Shaping a minibinder against 2-amino-3-carboxymuconate-6-semialdehyde decarboxylase

The surface our binder covers is broad and largely hydrophobic, a spread of aromatic and aliphatic side chains on strands, loops and helices, with polar groups scattered among them. It belongs to 2-amino-3-carboxymuconate-6-semialdehyde decarboxylase from Rhabditida. Every structure and binding outcome here is a computed prediction, with no laboratory measurement behind it.

Here is the target: MITIDRRSHRSHRSYLPVQMPTICQFTAASNRRKIDVHAHVLPRDIPDFQKKFGYAGFVTLDHRDDGTTNMMKDGKLFRVVEPNCFDTQARLKDMDTAKVNVQCLSTVPVMFSYWAKPEHTEEVSRFVNDDLLAQCQIAPDRLVPLGTLPMNDIPRAIQWQFTGTA

And here is the starting binder, 82 residues long: MSERERLEREVGRRGFEVLEEAVRTGKPLARENLSIAFAPGAMAAGYFADEDDEFDPFEGLTEENLRLMIELAEALLREVER

Backbone model:
């Protein structure tokens, strides 16, 4: 039996993180696997796209000496980010504790960047997808990549969806 | 609700349907890294929106973009069901 818990998530307000992991679990009757399809991931290091492209709106991560990580947008703290958002081993440990067999990982929505120029959205998406693939490769039996596409340019997104490249 | 809100909900719902069917059958997840699963994850972000999530997952998309995403989700659902 496959069951989905649409309201289940680990974003109890004490963390104030990007929603990690937000759980929508499936349990296959014959396999008894718990598969979380609403889990978000970040690259550990995000290029300064604002500097590269010359306009605001892009986020970066500030990894502080005290072990906290701040997501910054437009020079302001946007969210405090927990290590399991960008540290694959921390994520796997949390999955083991929660008895989640598989996570299907998507980037956080703020990285979709559909408000940007389409060619820049594509560049961000390529970076994020490459990072996502690398993270999932660390545990390919546990982590399934759900990429992002430059949906502000649908012909380009369709090309990616059906060819696997842009 | 507005047409934009209706489209955003439909994109999210359709994207989730593709993910649900892919997990139920197992075929796309067993065969693919990113190729068939790409759009459903991004589309389903609207389905998973909760009251604590301040992100607009579709910020910057036009209504035409959203309509085409719905068509894409429908095509992907046919692929997953095959």
């Amino acid at each position: 039996m496959i069951t989905i818990d649409r309201r289940s998530h680990r974003s109890h307000r004490s963390y104030l993180p990007v929603q990690m992991p937000t759980i929508c679990q499936f349990t296959a009757a014959s396999n008894r696997r718990k598969i979380d399809v609403h889990a978000h991931v970040l690259p550990r290091d995000i290029p300064d796209f604002q500097k590269k492209f010359g306009y605001a709106g892009f986020v970066t991560l500030d990894h502080r000496d005290d072990g906290t990580t701040n997501m910054m947008k437009d020079g302001k703290l946007f969210r405090v980010v927990e290590p399991n958002c960008f540290d694959t081993q921390a994520r796997l440990k949390d999955m083991d504790t929660a008895k989640v067999n598989v996570q299907c990982l998507s980037t956080v929505p703020v990285m979709f960047s559909y408000w940007a120029k389409p060619e820049h959205t594509e560049e961000v998406s390529r970076f994020v997808n490459d990072d996502l693939l690398a993270q999932c490769q660390i545990a390919p039996d546990r982590l399934v990549p759900l990429g992002t596409l430059p949906m502000n340019d649908i012909p380009r997104a369709i090309q990616w969806q059906f060819t696997g490249t842009a | 609700m507005s047409e934009r809100e209706r489209l955003e909900r439909e994109v999210g719902r359709r994207g989730f349907e593709v993910l649900e069917e892919a997990v139920r059958t197992g075929k796309p997840l067993a065969r693919e890294n990113l190729s068939i699963a790409f759009a459903p994850g991004a589309m389903a972000a609207g389905y998973f929106a909760d009251e604590d999530d301040e992100f607009d997952p579709f910020e910057g998309l036009t209504e035409e973009n959203l309509r085409l995403m719905i068509e894409l989700a429908e095509a992907l659902l046919r692929e997953v069901e095959r």

The binder's first helix lays Leu19 and Val23 against target Leu146, Phe26 and Ile35. Its second helix meets target Phe112 and His38, a long loop passes target Trp115, and the third helix covers target Met151, Ile154 and Phe162. Swaps are always in the binder, and each variant is compared with the parent, meaning the best design so far.

We begin with glutamine in place of Glu54 and tyrosine in place of Gly60. Predicted binding is much weaker. In the parent, Glu54 grazes target Arg79, and Gly60 grazes target Tyr114 and Trp115. The variant cannot be placed reliably, so lost charge attraction and a crowded loop are only possible explanations.

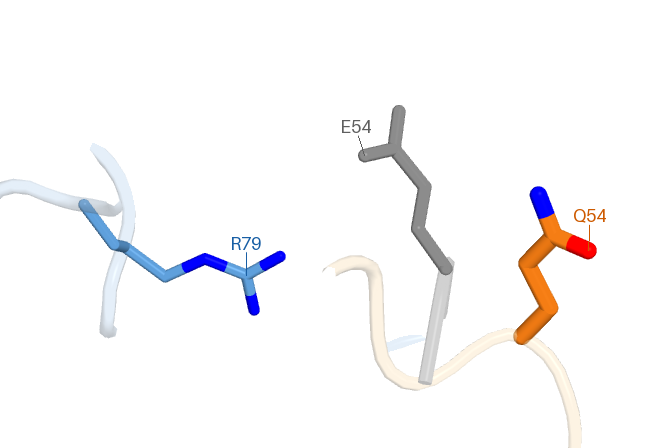
Glutamine (orange) in place of Glu54 (gray), with target Arg79 in blue. Each close-up shows one of several predicted models, with close polar atoms joined by dashes; the text counts only contacts that most of the models share.

With leucine in place of Asn33, isoleucine in place of Ala37 and methionine in place of Leu72, predicted affinity falls. Leu33 gains target Pro145 and Leu146, Ile37 meets target Gly147 and Thr148, and position 72 trades target Phe162 for Met151 and Ile158. But the binder shifts, separating its Asn65 from target Ile154 and its Leu76 from target Gln161. The new contacts apparently fail to repay the losses.

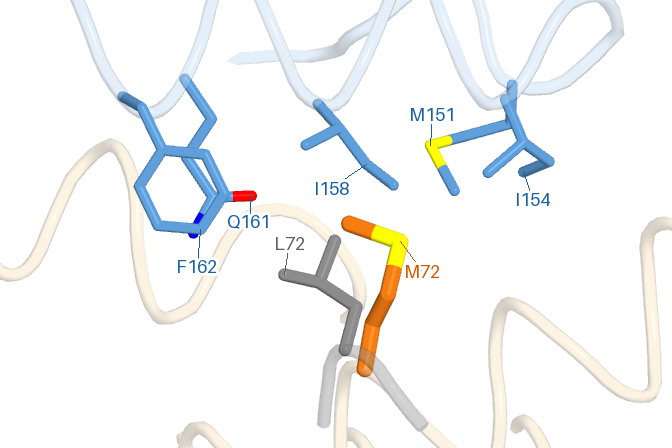
Methionine in place of Leu72, among target Met151, Ile154, Ile158, Gln161 and Phe162.

Next come tryptophan in place of Phe55, serine in place of Pro57 and isoleucine in place of Glu59. The modelled interaction gets far weaker. In the parent, Phe55 rests on target Phe78, Pro109 and Val110, Pro57 lies on target Phe112, and Glu59 shares a backbone hydrogen bond with target Trp115. No dependable arrangement emerges for the variant, perhaps because so much of the loop's footing changes at once.

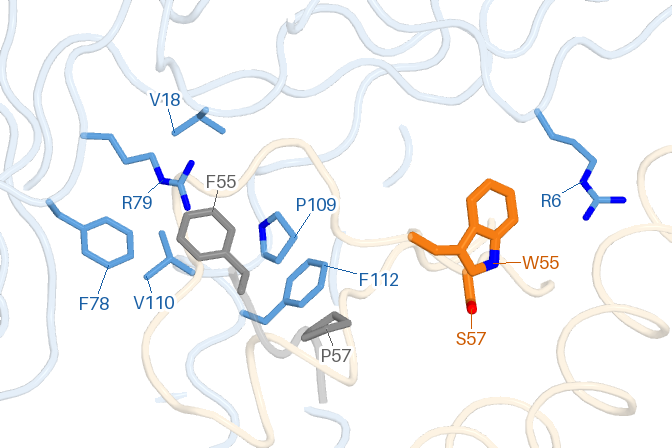
Tryptophan in place of Phe55 and serine in place of Pro57, overlaid on the parent's pose near target Phe78, Pro109, Val110 and Phe112.

Arginine in place of Tyr47, proline in place of Glu59 and tryptophan in place of Leu72 are predicted to impair binding severely. The binder sits differently: Pro59 hydrogen-bonds through its backbone to target Arg6 instead of Trp115, Trp72 leaves target Phe162, and Arg47 finds no lasting partner. Proline restricts the backbone and lacks an amide hydrogen, which may unsettle the loop.

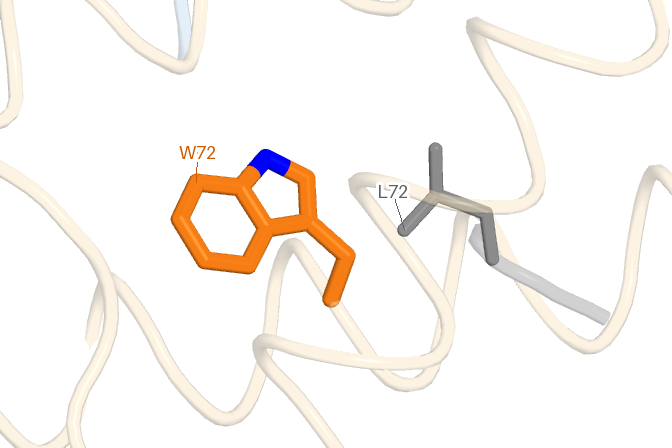
Tryptophan in place of Leu72, with the parent overlaid on the variant's pose.

Now take leucine in place of Phe38, tryptophan in place of Asp52 and glutamine in place of Phe55. Predicted affinity is much lower. The parent's Phe38 nestles among target Gly147, Leu149, Trp160 and Gln161, while Asp52 only brushes target Arg13. Removing two packed rings could be costly, but the variant's placement is too uncertain to tell.

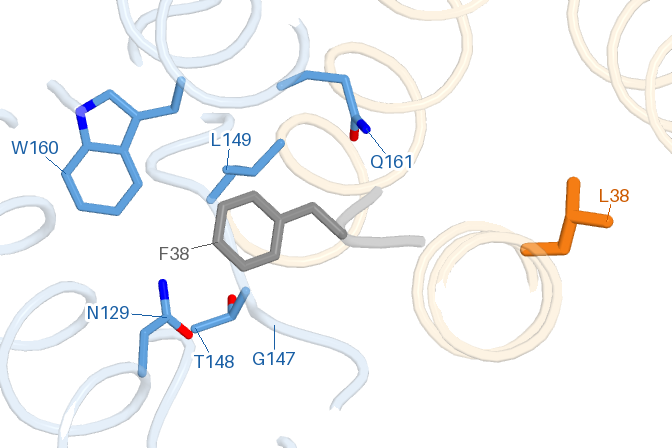
Leucine in place of Phe38, overlaid on the parent's pose beside target Gly147, Leu149, Trp160 and Gln161.

With glutamate in place of Phe55 and alanine in place of Glu71, predicted binding is stronger. Neither new residue keeps a target contact, so local packing doesn't explain it. The binder shifts, its Phe16 moving from target Cys24 to Ile23 and its Asp50 gaining a backbone hydrogen bond to target Arg6. That resettling may be the benefit. Both swaps carry forward into the new parent.

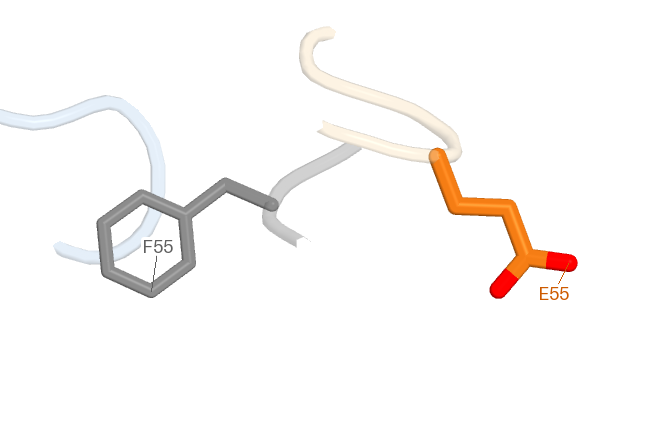
Glutamate in place of Phe55, with the earlier binder overlaid on the variant's pose.

Alanine in place of Glu17 and glutamine in place of Leu68 leave predicted affinity about the same. Position 17 stays off the interface, and Gln68 leans on target Ile154 as leucine does. Binder Glu55 gains a salt bridge to target Arg79 while the Asp50 bond to target Arg6 goes, possibly an even trade. We keep the parent.

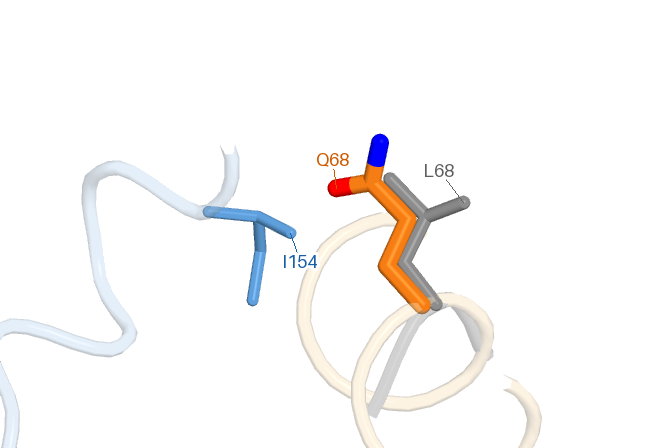
Glutamine in place of Leu68, beside target Ile154.

Put alanine in place of Gly60 and glycine in place of Leu61, and predicted affinity falls steeply. The parent's Leu61 fits against target Tyr114, Met151 and Asn152. Glycine has no side chain to fill that space and loosens the backbone, a plausible reason why the variant finds no convincing position.

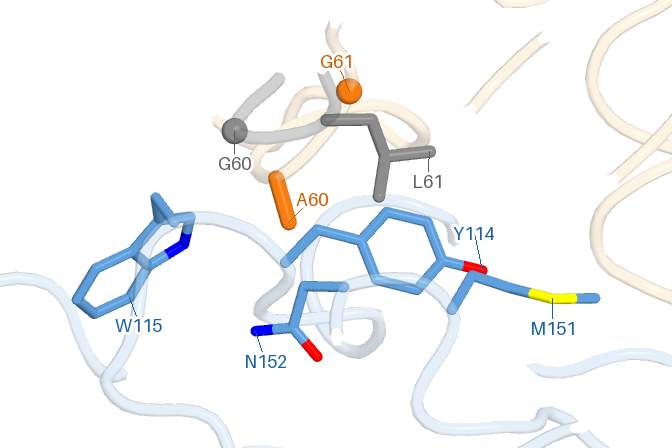
Glycine in place of Leu61 and alanine in place of Gly60, overlaid on the parent's pose by target Tyr114, Trp115, Met151 and Asn152.

For alanine in place of Ile36 and serine in place of Glu54, predicted binding is far weaker. In the parent, Ile36 hardly reaches target Gln161, and Glu54 lies against target Pro109. Both side chains get shorter, but those modest contacts don't explain so large a loss, and the variant offers no trustworthy structure to inspect.

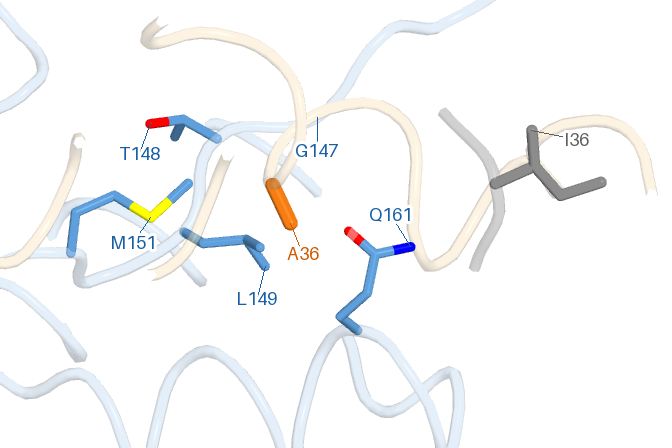
Alanine in place of Ile36, overlaid on the parent's pose near target Gly147, Leu149 and Gln161.

Methionine in place of Leu34, asparagine in place of Ser35 and proline in place of Glu54 leave the modelled interaction essentially unchanged. Position 34 moves from target Leu133 to Gly164, Asn35 stays peripheral, and position 54 gives up target Pro109 to skim target Arg79. Glutamate at 54 thus seems dispensable in this combination. The parent stays.

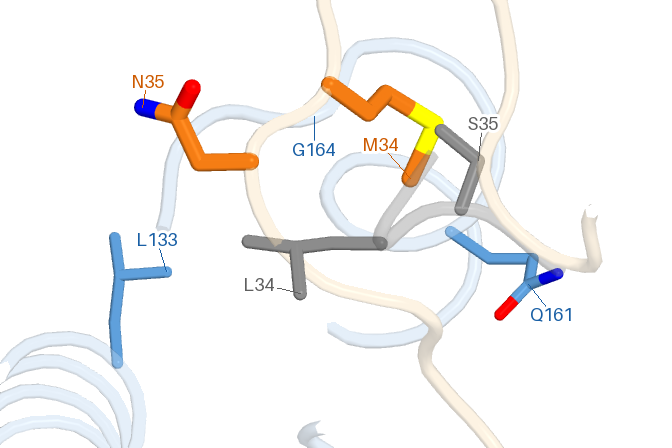
Methionine in place of Leu34 and asparagine in place of Ser35, with the parent overlaid, near target Leu133, Gln161 and Gly164.

Then we have tyrosine in place of Phe48, methionine in place of Glu51 and asparagine in place of Glu59. Predicted affinity is far lower. The original residues engage target His38, Arg6 and Trp115, respectively. The variant adopts a different pose, with Met51 on target Phe112 and the other two making only glancing contacts, which suggests that several footholds go together.

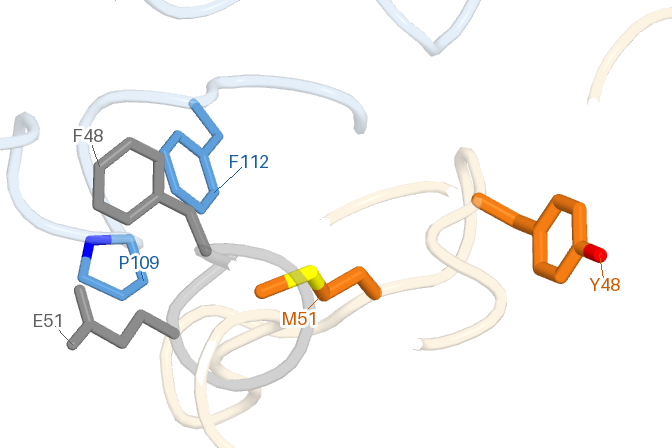
Methionine in place of Glu51 and tyrosine in place of Phe48, with the parent overlaid, near target Pro109 and Phe112.

Phenylalanine in place of Leu34 with alanine in place of Gly60 is predicted to impair binding. Phe34 keeps target Leu133 and Ala60 presses on target Tyr114 and Trp115, but the binder shifts, losing its Phe16 contact with target Ile23 and its Asp50 bond to target Arg6. Since a binder with Ala60 can still be placed, the earlier collapse with Gly61 probably owes much to the missing leucine.

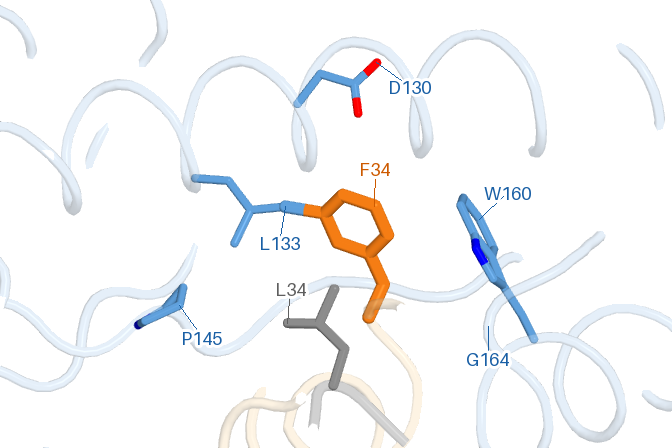
Phenylalanine in place of Leu34, near target Leu133, Pro145 and Trp160.

With valine in place of Ala30 and asparagine in place of Phe48, the modelled interaction gets weaker. Position 30 loses target Pro145, and Asn48 scarcely reaches target His38. A short amide probably substitutes poorly for a broad ring against histidine, although valine may share the blame.

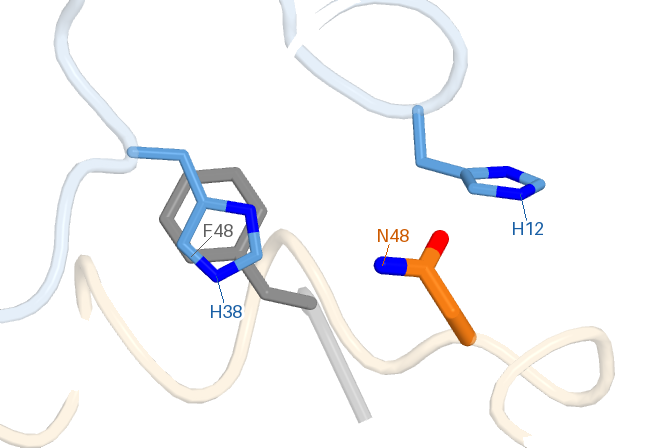
Asparagine in place of Phe48, with the parent overlaid, near target His12 and His38.

Consider leucine in place of Phe38, glutamine in place of Glu51 and tryptophan in place of Leu68. Predicted binding holds roughly level. Trp68 spans target Ile154 and Ile158, perhaps offsetting the bond that position 51 loses to target Arg6. Phe38 touches the target only lightly in this parent, which may be why leucine is tolerated here. None of these swaps is kept.

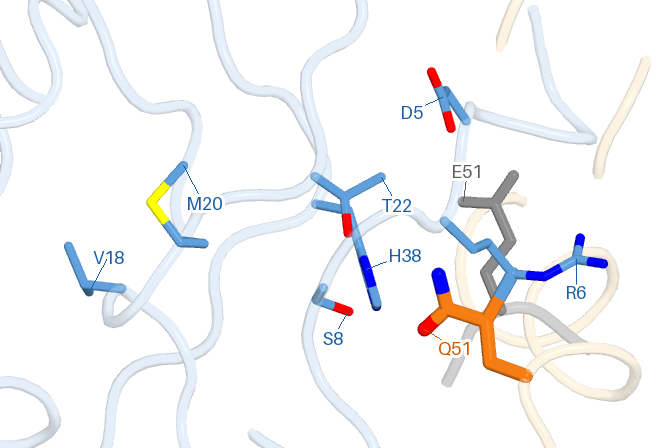
Glutamine in place of Glu51, near target Arg6, Thr22 and His38.

With glutamine in place of Glu20, phenylalanine in place of Leu29 and methionine in place of Leu77, predicted affinity rises. Gln20 settles onto target Cys24, and Phe29 keeps target Val144 while extending to Leu146. Met77 has no lasting target partner, and binder Asp53 gains a backbone hydrogen bond to target Arg79. A neutral amide and a larger ring plausibly suit this nonpolar patch, though no swap is tested alone. All three join the parent.

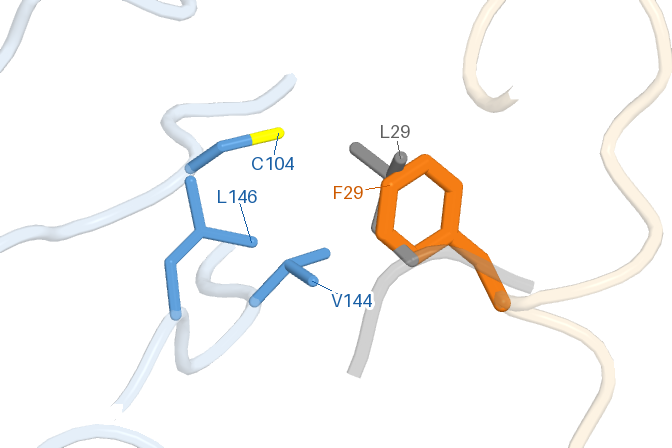
Phenylalanine in place of Leu29, with target Cys104, Val144 and Leu146.

Aspartate in place of Glu51, methionine in place of Glu54 and leucine in place of Glu59 make predicted binding much weaker. Position 51 leaves target His38 for Ser8. Met54 retains target Pro109 but cannot form the salt bridge to target Arg79, and Leu59 touches target Trp115 without the backbone bond. Binder Glu55 picks up the salt bridge, apparently too little compensation.

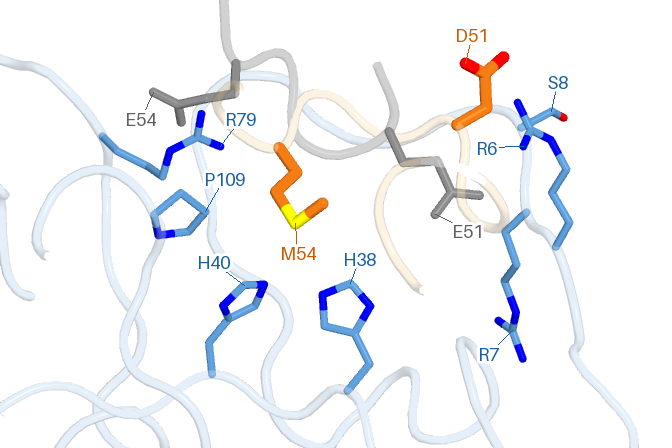
Aspartate in place of Glu51 and methionine in place of Glu54, near target Ser8, His38, Arg79 and Pro109.

Given leucine in place of Gly41 and glutamate in place of Asp52, predicted affinity is lower. The parent's Asp52 hydrogen-bonds to target His38 and His40 and makes a backbone bond with target Arg79, whereas Glu52 merely brushes target Arg6. The charge is unchanged, so length may matter. Alternatively, leucine may not fit where glycine lies near target Ser106 and Leu146, nudging the binder aside.

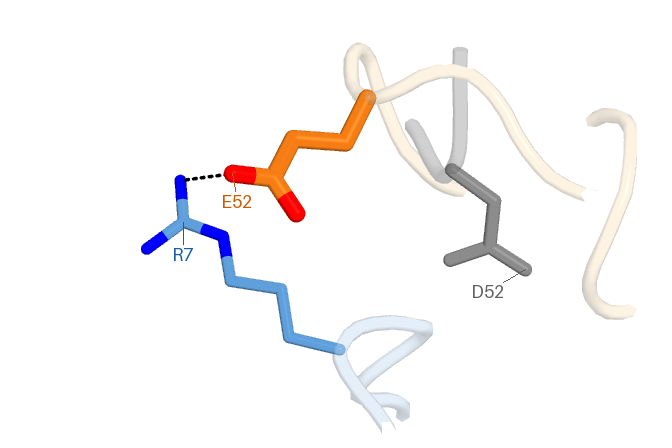
Glutamate in place of Asp52, with the parent overlaid, near target Arg7.

Tyrosine in place of Phe48 and methionine in place of Glu59 are predicted to impair binding. Tyr48 loses target His38, while Met59 stays against target Trp115 but drops the backbone hydrogen bond. Side-chain swaps can cost a backbone bond, presumably by changing how the loop sits.

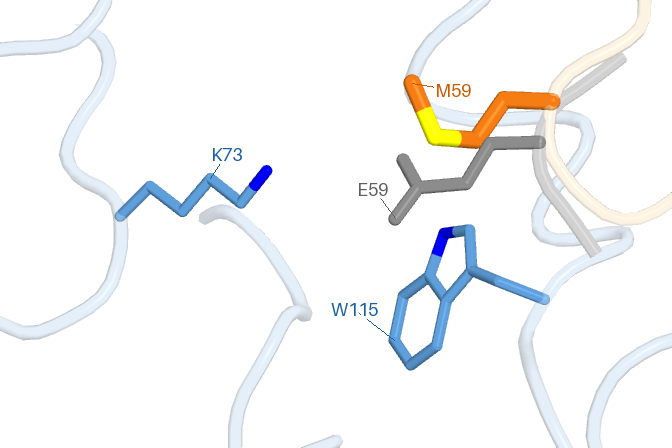
Methionine in place of Glu59, with target Lys73 and Trp115.

The best design overall therefore carries Gln20, Phe29, Glu55, Ala71 and Met77, and its predicted binding is much stronger than the starting binder's.

Here is its sequence: MSERERLEREVGRRGFEVLQEAVRTGKPFARENLSIAFAPGAMAAGYFADEDDEEDPFEGLTEENLRLMIALAEALMREVER

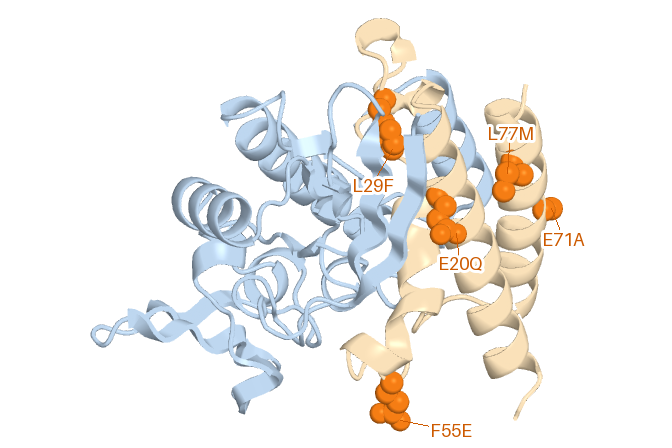
The whole final complex, with the target pale blue, the binder pale orange and side chains that differ from the start as orange spheres.

So what does this target want? The predictions favor hydrophobic cover on either side of a closely fitted acidic stretch. On one side, binder Leu19, Val23 and an aromatic residue at 29 cover target Phe26, Ile35, Val144 and Leu146, with neutral Gln20 on target Cys24. On the other, binder Leu61, Met69, Leu72 and Leu76 cover target Tyr114, Met151 and Phe162, while binder position 68 accepts quite varied side chains. Small alanines at binder positions 42 and 45 lie on target Phe112, and phenylalanine is favored at 48, against target His38.

In the acidic stretch, the predictions favor a short aspartate at 52 for target His38 and His40, glutamate at 54 for target Arg79, and glutamate at 59, where the backbone pairs with target Trp115. They argue against stripping the side chain from binder Leu61, replacing binder Phe48, Glu59 or Leu72, or trading the loop's polar bonds for hydrophobic bulk. Because the swaps come in groups, each of these preferences remains an inference.